A tryptophan on a strand of the target, a type II toxin-antitoxin system RelE/ParE family toxin from Sphingomonas naphthae, marked the binding site. A phenylalanine and a methionine added to the nonpolar surface, and several arginines supplied positive charge. Every structure and binding effect described here was predicted by computer, not measured.

Target sequence: MRIVWTGPAEADLGVTDDYWAQYSEESADAMLLRIHSAAAFLTGMPHAGQRLEDTAARKWTVRGTNYVLLYRVIGERLDILRVHHAAEDWRTFPE

Starting minibinder, 63 residues: SLIEKIENIIEQLKAIIKEYNKLKAAEAKGSPSKPPVTLDQLEDAMDNLADNMDDFLEDLAEQ

The predicted pose of the binder on its target:
């Protein structure tokens, strides 16, 4: 199964990197690694995420963080649609 | 609908059961053809399921 990061998801990763880099590059690197690792895990369990009503999209909460992956499965492709900050701190990560 | 939310919860639980069975089969064989998920990853999936169940209970209370 192949991971595809959409343009919006790549922009979300950039925002995430910028936010954590202001504390340290190590923090930013660690957070991005956790997010990428969660996406890789989902290729092994693509239906583990909560399905969103009236869509083919699912959400997966990245444990130990406040990040949620919005994704969908299309055949052998896992599309990451968004990387959202779940703590309702929209100033950091607007939906 | 509430039924669709329950069906989604069932789907999540079935996925967890499937991966747990693969993990137990891999322990018996010692060399699986595909690396199974870890117990920590199954726990993460259970926590995500619990969040889905909480959302369902909130929706039910609003009916």
């Amino acid at each position: 199964m192949r991971i595809v990061w959409t343009g919006p998801a790549e922009a979300d990763l950039g925002v995430t990197d910028d936010y954590w880099a202001q504390y340290s590059e190590e923090s930013a690197d660690a957070m991005l690694l956790r997010i990428h690792s969660a996406a890789a895990f989902l290729t092994g369990m693509p239906h583990a995420g909560q399905r969103l009503e009236d869509t083919a999209a699912r959400k997966w909460t990245v444990r130990g963080t406040n990040y949620v992956l919005l994704y969908r499965v299309i055949g052998e492709r896992l599309d990451i649609l968004r990387v959202h900050h779940a703590a309702e701190d929209w100033r950091t990560f607007p939906e | 609908s509430l039924i669709e939310k329950i069906e989604n919860i069932i789907e999540q639980l079935k996925a967890i059961i499937k991966e747990y069975n693969k993990l137990k089969a891999a322990e018996a064989k010692g060399s699986p053809s595909k690396p199974p998920v870890t117990l920590d990853q199954l726990e993460d999936a259970m926590d995500n399921l619990a969040d889905n169940m909480d959302d369902f209970l909130e929706d039910l209370a609003e009916q």

The binder's first helix lay along the target's loop from M45 to E53, while its second crossed target F41, W60, T61 and R63. A script chose each round's mutations and applied them to the current lead, initially the starting design.

Round 1 tried Q12T, L42W and D55Y, and predicted affinity was far lower. Binder Q12 had hydrogen-bonded to the backbone of target A48, L42 had rested against target M45, and D55 had hydrogen-bonded to target Q50. The variant could not be placed reliably, so lost hydrogen bonds and crowding were only possible causes.

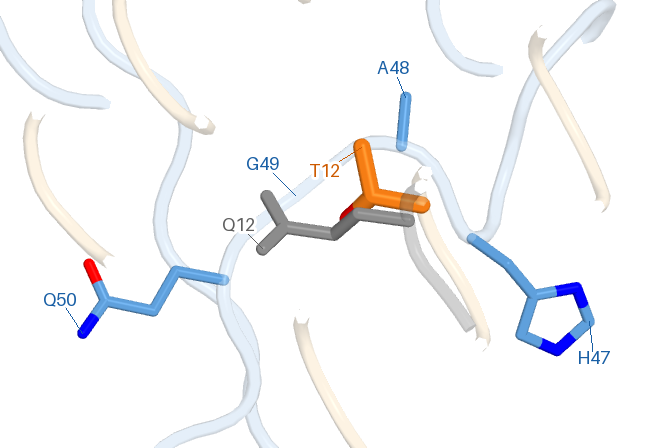
Q12T overlaid on the earlier pose near target H47, A48, G49 and Q50, with the old side chain gray, the new one orange and target residues blue. Only one of the repeated predictions is pictured each time, with dashes for its possible hydrogen bonds; only those that persist from model to model count as bonds in the text.

Round 2 brought K5R, A15V and E19V, which came out ahead in the prediction and formed the current lead. Binder A15 had only grazed target M45, whereas V15 sat against both M45 and A48. V19 kept the glutamate's contact with target M45 and added F41, while R5 gave up the lysine's contact with target E53. Better cover of the nonpolar patch probably helped, though no mutation was tested alone.

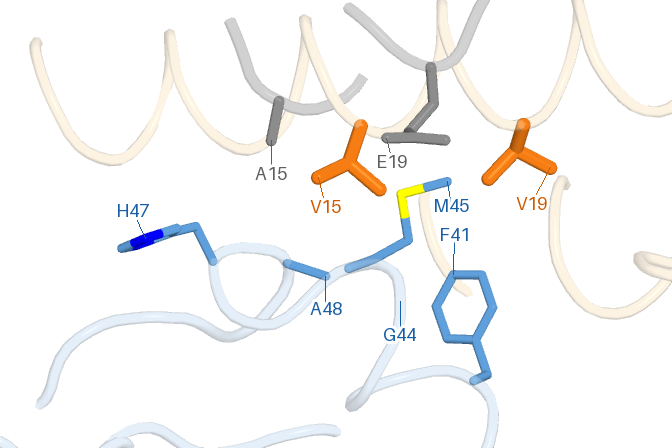
A15V and E19V beside target F41, M45, H47 and A48.

With E11K, K22R and N52E, round 3 was expected to give a much weaker binder. Binder E11 had formed a salt bridge with target R58, while K22 and N52 had touched target M45 and Q50 respectively. No dependable pose emerged, but a lysine facing R58 would plausibly turn attraction into repulsion.

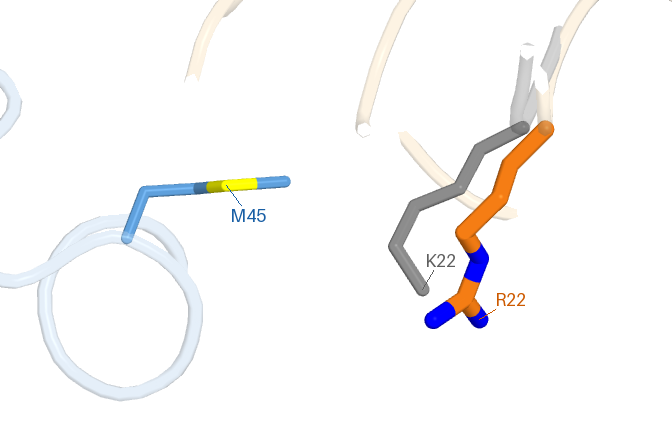
K22R overlaid on the earlier pose beside target M45.

Round 4 paired E11Q with D44V and fell far behind in the prediction. Glutamine removed the charge that had paired with target R58, and valine put a branched side chain where binder D44 had met target W60 and R63. Either could have mattered, and the new contacts were uncertain.

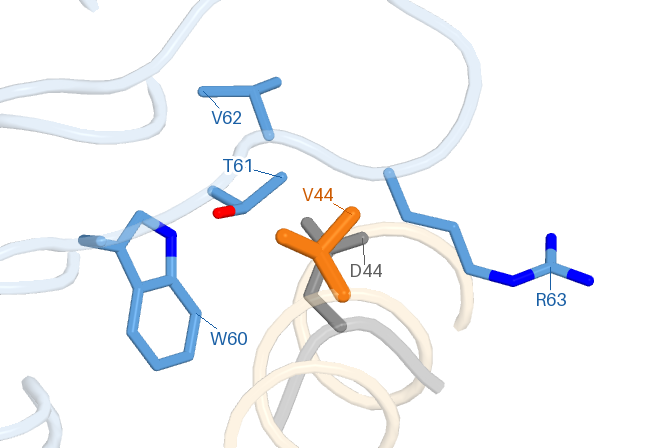
D44V overlaid on the earlier pose near target W60, T61 and R63.

R5F, D44E and D51E, in round 5, were predicted to be very harmful together. Binder R5 and D51 had made only glancing contacts, so the longer side chain at position 44, against target W60 and R63, was a natural suspect. There was no trustworthy pose to confirm it.

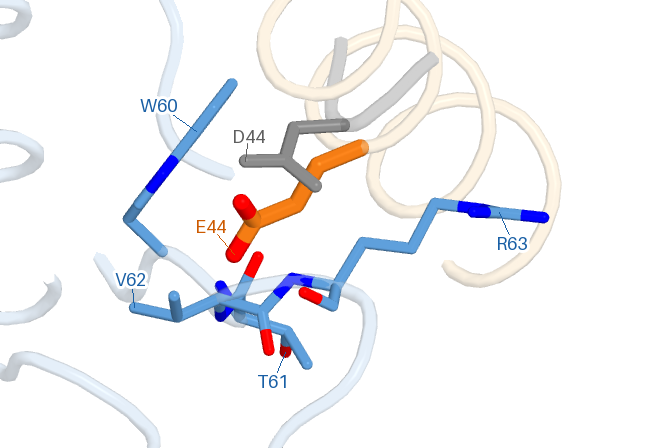
D44E overlaid on the earlier pose near target W60, T61 and R63.

Round 6 introduced N8D, D44A and D47E; predicted affinity was higher, and this became the current lead. Binder D8 kept the hydrogen bond to the backbone of target R51, lost the one to G49, and gained a salt bridge with R58. A44 still lay against target W60 and R63, E47 preserved the salt bridge to R63, and binder D40 formed another. Closer pairing of acids with the target's arginines was a likely explanation.

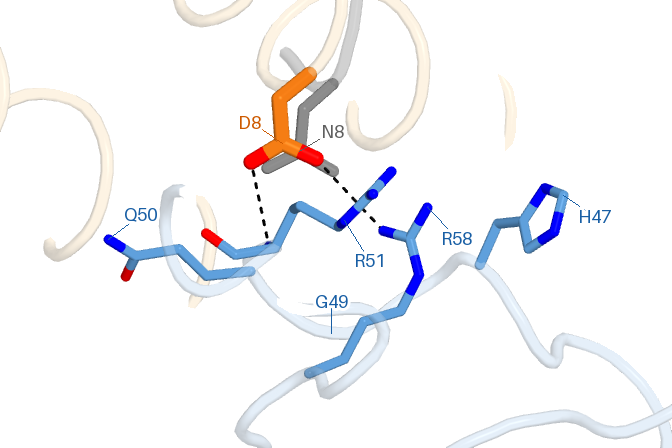
N8D among target G49, Q50, R51 and R58.

Round 7 combined D40E, E47Q and D55Y and came out behind in the prediction. Binder positions 40 and 47 both lost their salt bridges to target R63. D55, which by then bridged to target K59 as well as hydrogen-bonding to Q50, gave way to a tyrosine that merely brushed both. The lost charge pairs probably accounted for the decline.

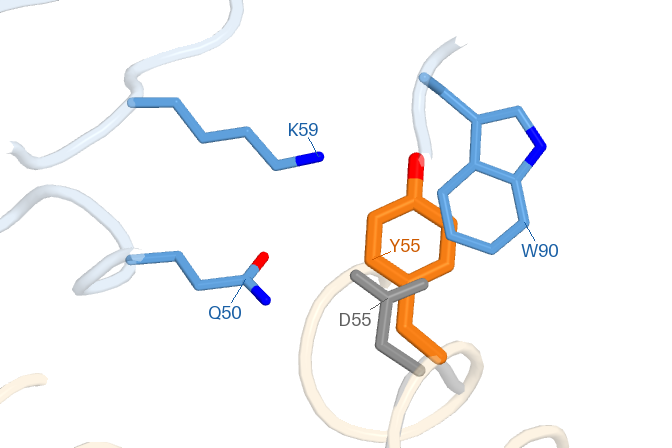
D55Y near target Q50, K59 and W90.

After Q12Y, E43D and D55F in round 8, predicted affinity was much lower. Aromatic rings replaced the binder's hydrogen-bonding partners for target A48 and Q50, and the acid at position 43, then paired with target R63, was shortened. These polar links may have broken, although the variant's placement was unresolved.

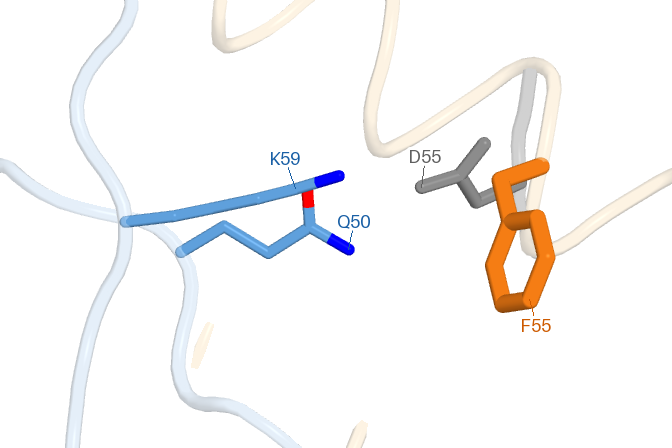
D55F overlaid on the earlier pose beside target Q50 and K59.

Round 9 tested A45Q and N48K, and the result was expected to be a far weaker binder. Binder A45 had lightly touched target W60, while N48 lay against W60 and hydrogen-bonded to the backbone of target T61. No reliable pose was found; two long polar side chains may have fitted poorly so near the strand.

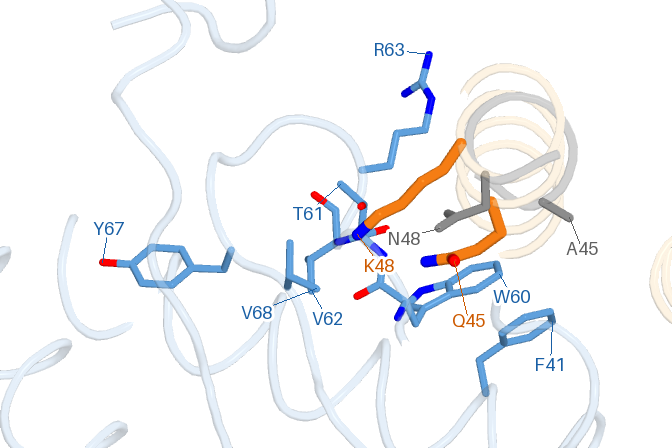
N48K and A45Q overlaid on the earlier pose near target F41, W60, T61 and R63.

In round 10, E11Y and E43Q were predicted to be strongly harmful. Binder Y11 lost the salt bridge to target R58 and scarcely reached H47, and Q43 held target R63 by a hydrogen bond in place of a salt bridge. The binder also shifted, so that D8 no longer packed against target R51, nor A44 against W60. The charge pairs may have helped hold the helices in position.

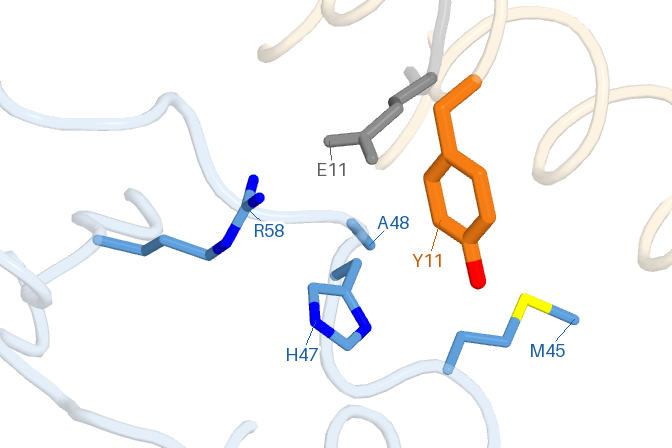
E11Y near target M45, H47, A48 and R58.

Round 11 made R5Y, V15Y and E47D, finishing far behind in the prediction. Binder R5 had been marginal, but V15 had nestled against target M45 and A48, where tyrosine may have been too large. Aspartate at 47 had reached target R63 in earlier designs, making it a less obvious cause. The variant's own contacts could not be established.

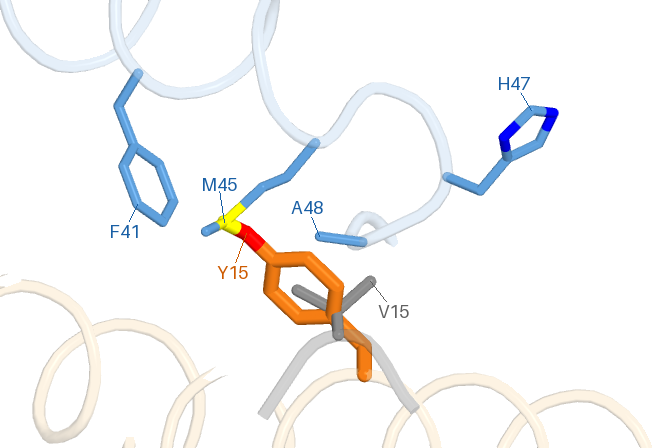
V15Y beside target F41, M45, H47 and A48.

E11D, V15I and Q41R followed in round 12, with far lower predicted affinity. A shorter acid might have missed target R58, isoleucine might have crowded target M45 and A48, and arginine brought positive charge where binder Q41 had touched target F41. Without a credible pose, these remained guesses.

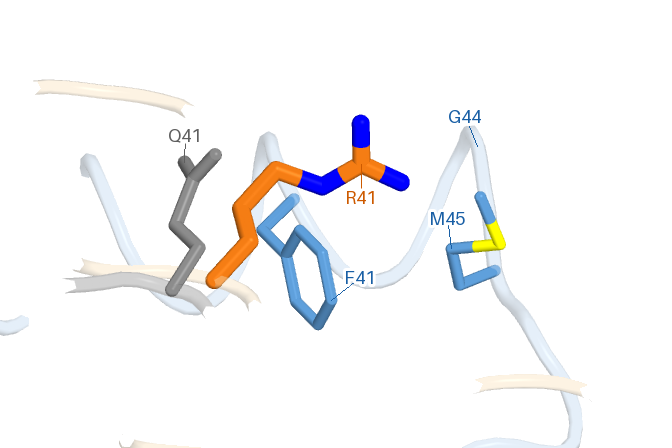
Binder Q41R overlaid on the earlier pose near target F41, G44 and M45.

Round 13 tried E43I and A45V, which were predicted to be helpful and passed into the current lead. Where binder A45 had just grazed target W60, V45 settled against both W60 and F41. I43 gave up a salt bridge but stayed in contact with target R63. Fuller packing against the two aromatic rings plausibly outweighed the lost charge.

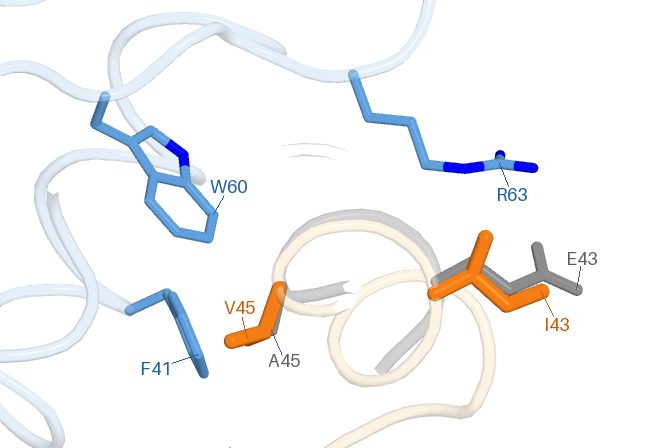
A45V and E43I against target F41, W60 and R63.

Round 14, with D8F, V19M and E47Q, was expected to yield a much weaker binder. It removed the acids that had bridged to target R51 and R58 (binder D8) and to R63 (binder E47), and lengthened the side chain facing target F41 and M45. The pose was uncertain, but losing those charge pairs was a reasonable explanation.

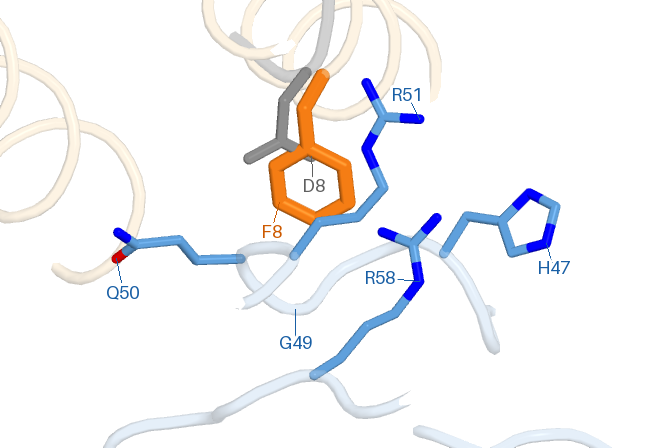
D8F overlaid on the earlier pose near target Q50, R51 and R58.

Round 15 applied I10G, T38V and D59E, came out ahead in the prediction, and became the current lead. Binder positions 10 and 38 had no lasting target contact before or after, and E59 approached the like-charged target E53. Target H47 traded its contacts with binder E11 for one with V15. These contacts did not explain the gain.

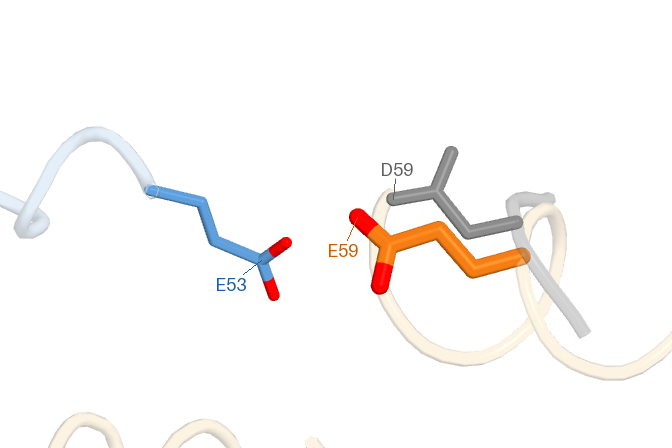
D59E near target E53.

In round 16, I16V, K22Q and A61E left predicted affinity about the same, and the current lead stayed in place. Binder positions 16 and 61 remained off the interface, Q22 only skimmed target M45, and V15 lost its contact with target H47. Such peripheral changes were consistent with a neutral result.

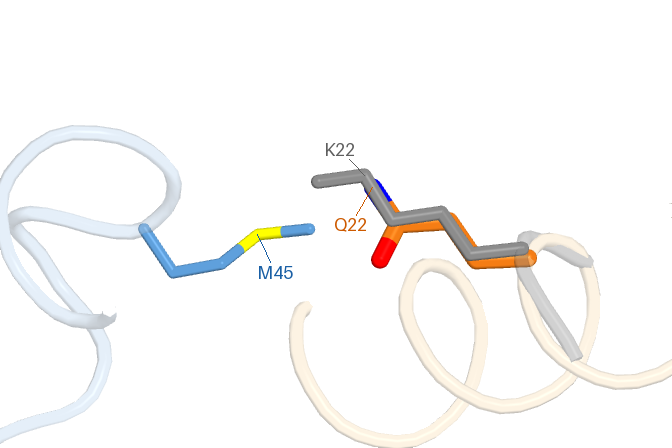
K22Q beside target M45.

The best design overall was that of round 15, with a confidently modelled interface and far higher predicted affinity than the start. It carried K5R, N8D, I10G, A15V, E19V, T38V, E43I, D44A, A45V, D47E and D59E.

Final sequence: SLIERIEDIGEQLKVIIKVYNKLKAAEAKGSPSKPPVVLDQLIAVMENLADNMDDFLEELAEQ

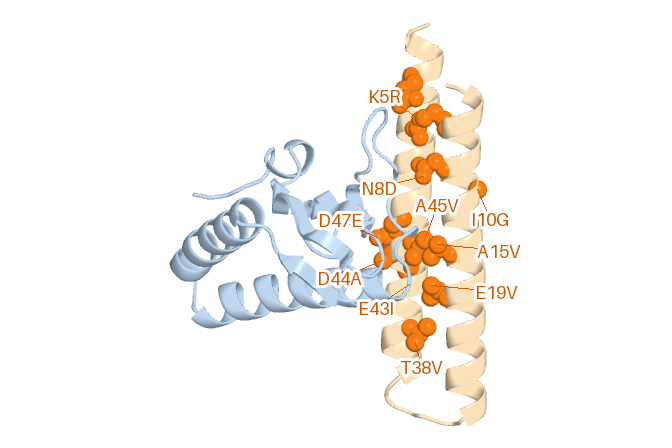
The final complex, with the target pale blue, the binder pale orange and side chains that differ from the start as orange spheres.

The predictions favored compact nonpolar side chains at the center: valines at binder positions 15, 19 and 45 over target M45, F41 and W60, with alanine at 44. Around them they favored acids facing the target's positive charges, namely D8 and E11 toward R58, D40 and E47 toward R63, and D55 toward K59, while position 43 could do without its charge. Every lead also kept binder Q12 and N48, which hydrogen-bonded to the target's backbone at A48 and T61.

The predictions disfavored every variant that replaced E11, neutralized E47, put an aromatic ring at binder position 8, 12, 15 or 55, or placed valine or glutamate at 44. Because mutations always came in groups, these were patterns across variants rather than isolated effects.